User: How can a nanobody grip a mostly helical site where greasy side chains lie among polar and charged ones? The target is a DUF732 domain-containing protein from Pleurocapsales.

Target sequence: MVLRKKATTIKQVVAGIFSLLYLGVGVNNEVLAVALQNPGEFSLILKSEEDLYINAAYNYLVKEGKLTEANLIKKTPDNQIKVGKAYCSMLSAGKTLNEVVDRYRYHIHEMKIGESREKELINLNDALLASAITYLCPEFNPSN

Starting nanobody: EVQLVESGGGLVQAGGSLRLSCVASGITIGDFWMAWYRQPPGNERDWVATIFTDMTFYADSVKGRFTVSRDNAKNTLYLQMNSLEPEDTATYYCWDFPYDIWGQGTLVTVSS

Here is the predicted structure of the unmutated complex.
């Protein structure tokens, strides 16, 4: 699995800031100014990619009113980080985003755990995959 | 080469127990989705159990009798089957979600 390294040059710092703005993660003018003037220090200001990944997935689910799923992330963040890394491994092995989505939706459906619980697992994994291609393996984000 | 190999099947009397193993080679199993399925004679393949991180899920027909687990140090997925019934007779397959691969299967026969 390929993880995005912290930004260490001005080009990497700018790309990191634009990724945060694209996801709606708040970056104010003061943070932007510090990052552009002090590229090495900007890497120290950024939270770990794992923290950004978790917070983005959590915030998305909360904004969508999917509070049961959001709470699962809050209760078990280390497990959800492993899920994101596993998705990045599948993409690195050549799976497309559609193949990954279709596969977990199909398997969850086959588990026959009831419509409500099936939808919760789908919503959770949709959010985790979207956040993973933003913060853990951005090379597979089709918006880039 | 990526490969899953099941073992541990055999003939057992109703009420008995078996432990199935699925050894992975060519990949390192992680904390992602792996599952057991079974195909009863003359029937379609049915889902049995799934492990995903530290979460486990079971078909209603096996809840309380079967336990799925894995040992990452041994690169092996397990299915502990207790209180076996004749309806559990099937070829059991392990499945790896990331690579979408199946083992060759191991036959379990439960006699009355």
């Amino acid at each position: 699995m390929v993880l995005r390294k912290k930004a260490t040059t001005i080009k990497q710092v700018v790309a990191g800031i634009f990724s945060l703005l694209y996801l709606g993660v708040g970056v104010n003018n003061e943070v932007l100014a510090v990052a552009l003037q002090n590229p090495g220090e900007f890497s120290l200001i950024l939270k770990s990619e794992e923290d950004l990944y978790i917070n983005a997935a959590y915030n998305y689910l909360v904004k969508e009113g999917k509070l049961t799923e959001a709470n699962l992330i809050k209760k078990t963040p280390d497990n959800q980080i492993k899920v994101g890394k596993a998705y990045c491994s599948m993409l690195s092995a050549g799976k497309t985003l559609n193949e990954v989505v279709d596969r977990y939706r199909y398997h969850i459906h086959e588990m026959k755990i009831g419509e409500s619980r099936e939808k919760e697992l789908i919503n959770l994994n949709d959010a985790l995959l979207a956040s993973a291609i933003t913060y853990l393996c951005p090379e597979f984000n089709p918006s880039n | 080469e990526v490969q899953l190999v099941e073992s541990g099947g055999g003939l057992v009397q109703a009420g008995g127990s078996l432990r199935l193993s699925c050894v992975a080679s060519g990949i390192t199993i992680g904390d992602f989705w792996m599952a057991w399925y079974r195909q009863p004679p003359g029937n379609e393949r049915d889902w049995v159990a799934t492990i995903f991180t530290d979460m486990t899920f079971y078909a209603d027909s096996v809840k309380g009798r079967f336990t799925v687990s894995r040992d990452n140090a041994k690169n092996t997925l397990y299915l502990q089957m207790n209180s076996l019934e004749p309806e559990d007779t099937a070829t059991y397959y392990c499945w790896d979600f990331p690579y979408d691969i199946w083992g060759q299967g191991t036959l379990v026969t439960v006699s009355s």

Advisor: It must cover the greasy patches while giving buried polar groups partners to replace water. Every structure and outcome here is computed, and none is measured. Numbering runs sequentially along each chain, without an antibody scheme. Each step mutates the parent sequence, the best binder so far, which initially has no reliably modelled position on the target.

User: With Trp33Asn in CDR1 and Asp54Asn in CDR2, does the nanobody bind more or less tightly?

Advisor: Less tightly, by prediction. The pair removes a large aromatic ring and a negative charge, but neither version docks convincingly, so contacts cannot explain the loss.

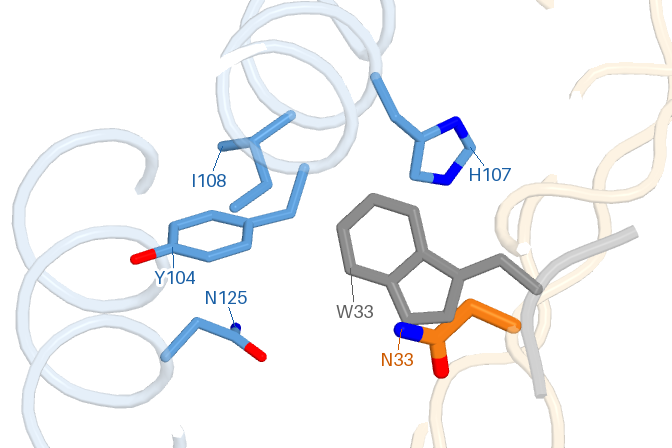
Trp33Asn with target Tyr104, His107, Ile108 and Asn125, showing the old side chain in gray, the new in orange and target residues in blue. These views use one predicted model apiece and draw its polar contacts as dashes; some don't hold up in repeat predictions, and the text doesn't count them.

User: How does binding shift, if at all, with Asp100Arg in CDR3?

Advisor: Predicted binding shifts downward. The charge reversal may be unwelcome, though the placement is too uncertain to identify a partner.

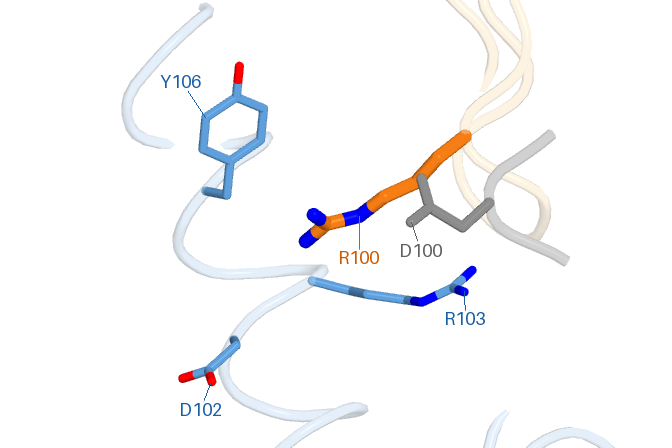
Asp100Arg with target Asp102, Arg103 and Tyr106.

User: Does binding survive Asp31Glu in CDR1 plus Phe57Met in CDR2?

Advisor: It is predicted to weaken. An acid lengthens and a ring becomes a flexible chain, with no dependable structure to show which matters.

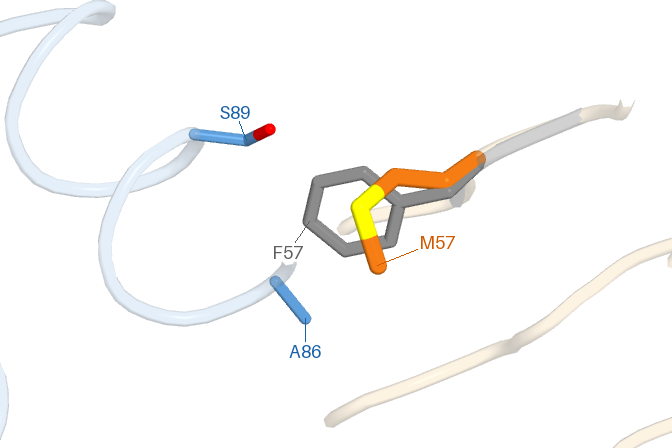
Phe57Met with target Ala86 and Ser89, the old binder overlaid on the new pose.

User: Is the binder improved by Phe57Ala with Trp95Leu in CDR3?

Advisor: It appears not; computed binding worsens. Both mutations shed aromatic surface, but the docking remains unresolved.

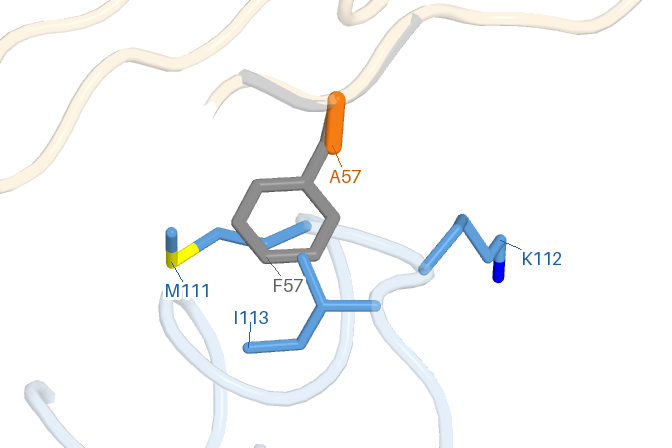
Phe57Ala with target Met111, Lys112 and Ile113, the old binder overlaid on the new pose.

User: Suppose Phe97Ile were present in CDR3. Would the binder be poorer?

Advisor: No, it is predicted to be about as good. One hydrophobic side chain replaces another, still without a settled position, and the starting sequence remains the parent.

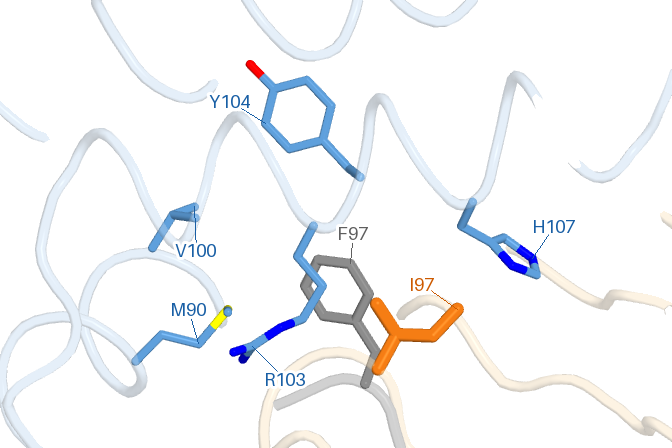
Phe97Ile with target Met90, Val100, Arg103, Tyr104 and His107.

User: Does Phe52Tyr in CDR2 make binding tighter or looser?

Advisor: Tighter, in the model, and a credible interface emerges. Tyr52 rests against target Val83 and hydrogen-bonds to target Asn125. Tyrosine keeps the ring and adds a hydroxyl, which plausibly anchors it where greasy and polar surfaces meet. This becomes the parent sequence.

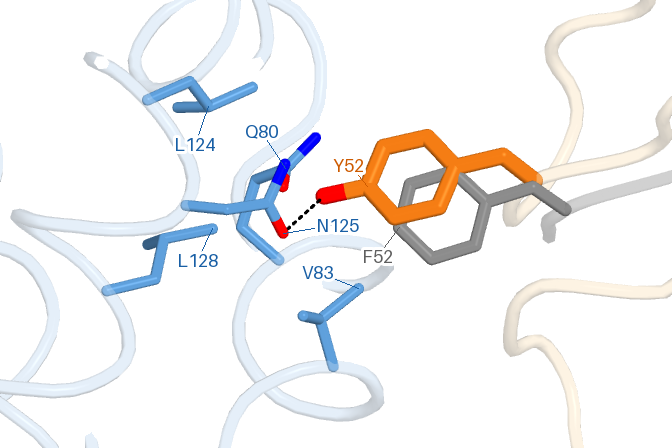
Phe52Tyr with target Gln80, Val83, Leu124, Asn125 and Leu128.

User: Which way does Asp54Glu move binding?

Advisor: Downward, by prediction. The parent's Asp54 hydrogen-bonds to target Asn79, whereas the variant loses its reliable placement. The charge is unchanged, so the extra length may fit poorly.

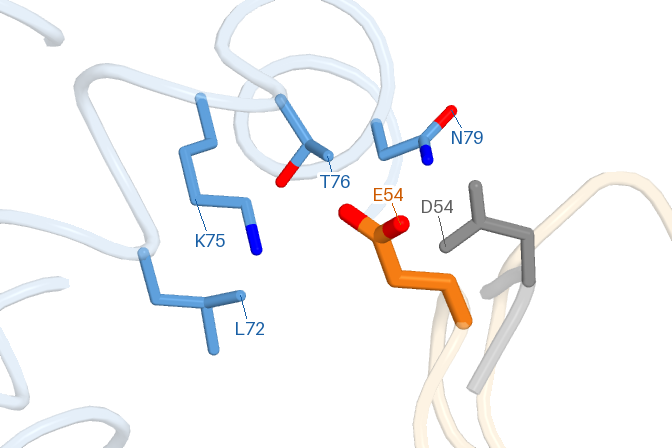
Asp54Glu with target Leu72, Lys75, Thr76 and Asn79.

User: Does binding come through Thr53Ala in CDR2 intact?

Advisor: No, modelled binding weakens. Alanine still touches target Asn79 as threonine did, and binder Trp95 gains contact with target Arg103. However, hydrogen bonds disappear from binder Asp54 to Asn79, and from the backbone of binder Phe97 and Pro98 to Arg103. Threonine may help position the loops.

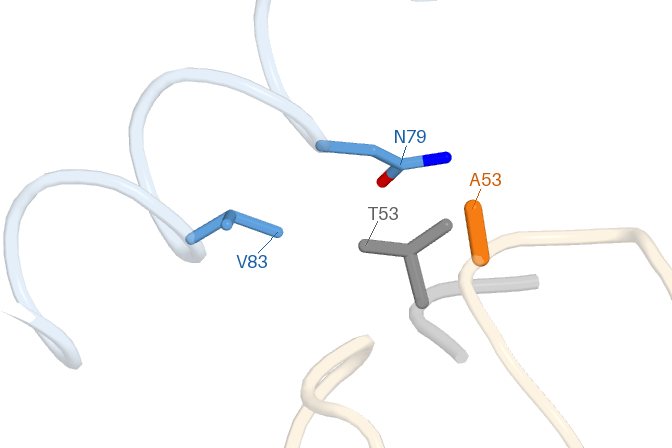
Thr53Ala with target Asn79 and Val83.

User: Do Thr50Ala in CDR2 and Asp100Glu together improve the binder?

Advisor: It appears not; predicted binding worsens sharply. In the parent, Thr50 lies against target Met111 and Asp100 against target Arg103. The variant has no trustworthy placement, and this step cannot apportion the blame.

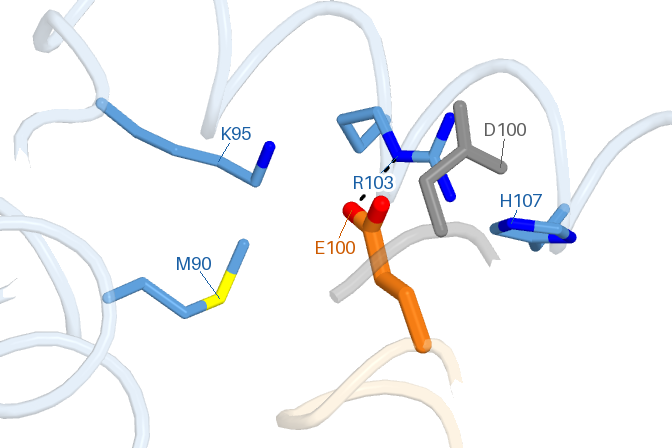
Asp100Glu with target Met90, Lys95, Arg103 and His107.

User: Suppose Phe97Met accompanied Asp100Glu. Would that make a poorer binder?

Advisor: No, a much better one is predicted. Phe97 touched target Tyr87, Met90, Arg103 and Tyr104. Met97 gives up the first two, adds target His107 and keeps the backbone hydrogen bond to Arg103. Glu100 forms a salt bridge with Arg103, presumably through its longer reach. Binder Trp33 gains a hydrogen bond to Tyr87, while binder Asp54 loses its own to target Asn79. Neither mutation earns sole credit, and both enter the parent sequence.

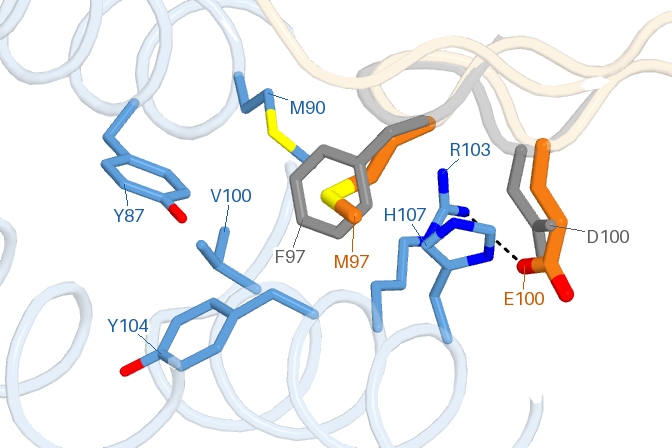
Phe97Met and Asp100Glu with target Tyr87, Met90, Arg103, Tyr104 and His107.

User: Does Ala35Ile in CDR1 bind more or less strongly?

Advisor: Far less strongly, by prediction. Alanine only grazes target His107, while isoleucine presses against it. Binder Trp33 loses its contact with His107 and its hydrogen bond to target Tyr87, and binder Thr50 loses its bond to His107. Gains elsewhere, including a salt bridge from binder Glu100 to target Lys95, do not compensate. The added bulk probably displaces better partners.

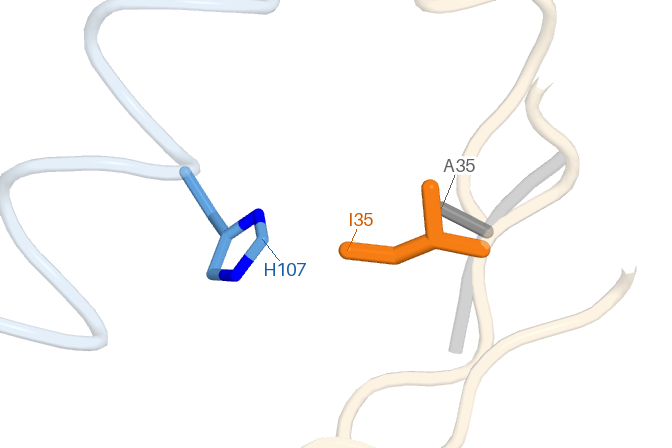
Ala35Ile with target His107.

User: How does binding shift with Asp54Asn plus Phe57Tyr?

Advisor: Steeply downward, in the model. Phe57 lay against target Met111, Arg117 and Leu121, and Tyr57 loses Arg117. Asp54 brushed target Thr76 and Asn79, and Asn54 brushes only the latter. A hydroxyl may suit the greasy patch poorly, or the lost charge may matter; the effects cannot be separated.

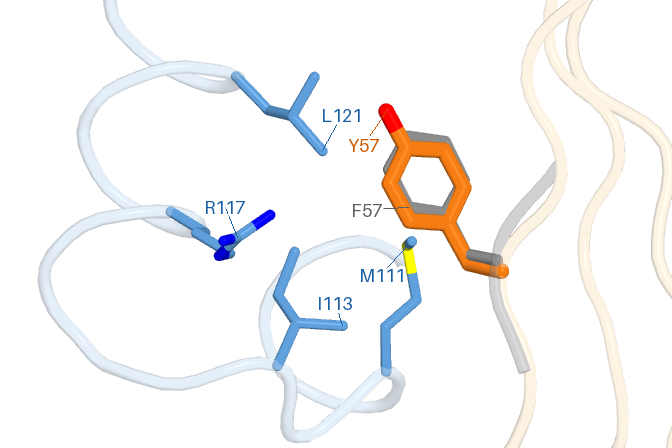
Phe57Tyr with target Met111, Ile113, Arg117 and Leu121.

User: Does binding withstand Phe57Ala with Tyr99Glu in CDR3?

Advisor: No, it is predicted to weaken greatly, and the docking becomes unreliable. Tyr99 merely skimmed target Arg103, whereas Phe57 covered target Met111, Arg117 and Leu121. That makes the missing Phe57 ring the likelier cause, though it is never mutated alone.

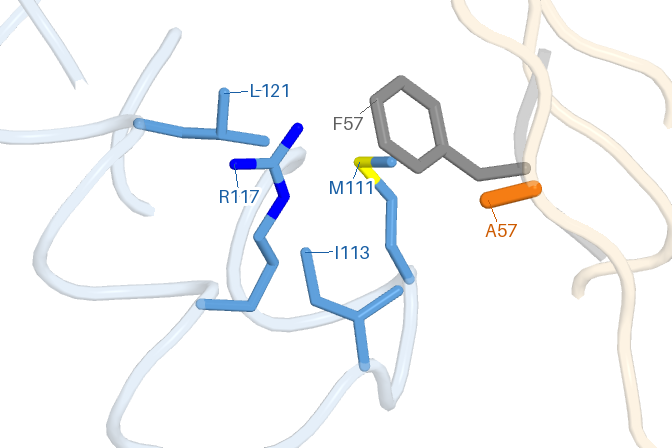
Phe57Ala with target Met111, Ile113, Arg117 and Leu121.

User: Does Pro98Gln in CDR3 improve the binder?

Advisor: It appears so, by a wide predicted margin. Proline touched target Met90, and its backbone hydrogen-bonded to target Arg103. Glutamine instead lies against target Ala86 and Ser89, hydrogen-bonding to the serine. Binder Met97 loses its backbone bond to Arg103, but binder Asp31, Trp33 and Trp47 gain contacts with target Asn79, Met111 and Glu110, respectively. A freer backbone and a long polar side chain may let the nanobody seat better. The mutation joins the parent sequence.

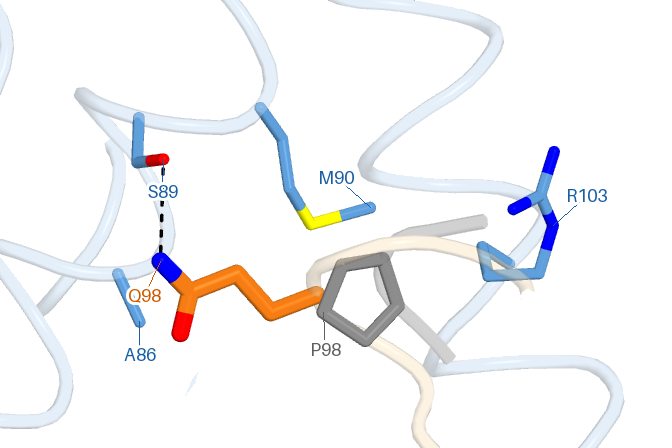
Pro98Gln with target Ala86, Ser89, Met90 and Arg103.

User: Suppose Phe32His were present in CDR1. Would binding be poorer?

Advisor: Yes, far poorer by prediction. Phe32 nestles among target Val83, Ala86, Tyr87 and Met90, while the histidine variant has no dependable placement. A smaller, polar ring probably suits this hydrophobic patch badly.

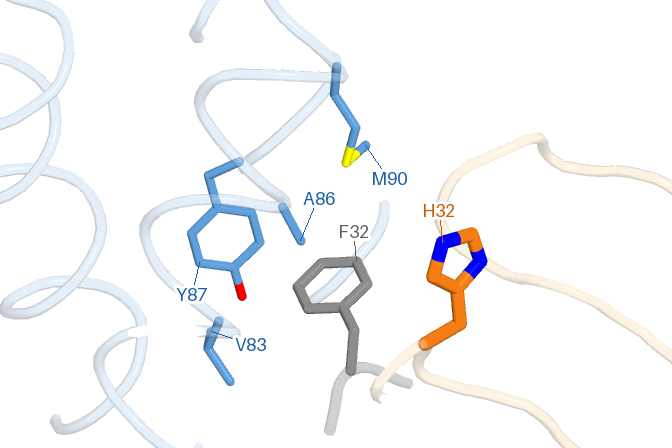
Phe32His with target Val83, Ala86, Tyr87 and Met90.

User: Does Trp95His bind more or less tightly?

Advisor: About equally, as computed. Tryptophan leans on target His107, whereas histidine hydrogen-bonds to target Arg103, and binder Glu100 loses a salt bridge to target Lys95. The gain and losses may offset each other. The parent keeps Trp95.

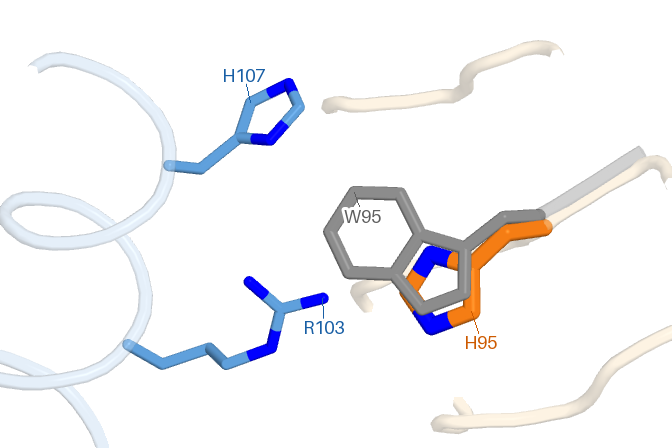
Trp95His with target Arg103 and His107.

User: Which design is best overall?

Advisor: The one carrying Phe52Tyr, Phe97Met, Pro98Gln and Asp100Glu, predicted to bind far better than the start, with a confidently modelled interface.

Final nanobody: EVQLVESGGGLVQAGGSLRLSCVASGITIGDFWMAWYRQPPGNERDWVATIYTDMTFYADSVKGRFTVSRDNAKNTLYLQMNSLEPEDTATYYCWDMQYEIWGQGTLVTVSS

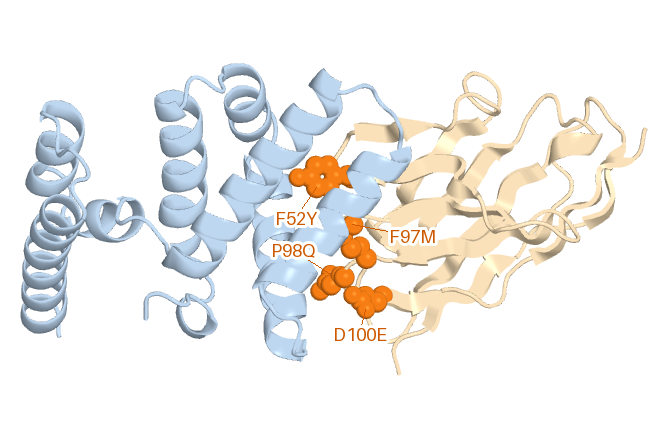
The final complex, with the target in pale blue, the binder in pale orange and side chains differing from the start as orange spheres.

User: What does this target want from a binder?

Advisor: The predictions favor phenylalanine on two greasy patches: binder Phe32 on target Val83, Ala86, Tyr87 and Met90, and binder Phe57 on target Met111, Ile113, Arg117 and Leu121. Around target His107, they favor binder Trp33, Thr50 and flexible Met97, with small Ala35 leaving room. Framework Tyr37 and Trp47 on the binder engage target Glu110.

They also favor polar groups that reach a partner: binder Tyr52 to target Gln80 and Asn125, binder Gln98 to target Ser89, binder Glu100 to target Lys95 and Arg103, and binder Asp31 to target Lys82.

In the binder, they disfavor histidine at 32, bulk at 35, alanine at 53, glutamate at 54 and arginine at 100. Replacing Phe57, Trp33 or Thr50 also looks risky, although that evidence comes only from paired mutations.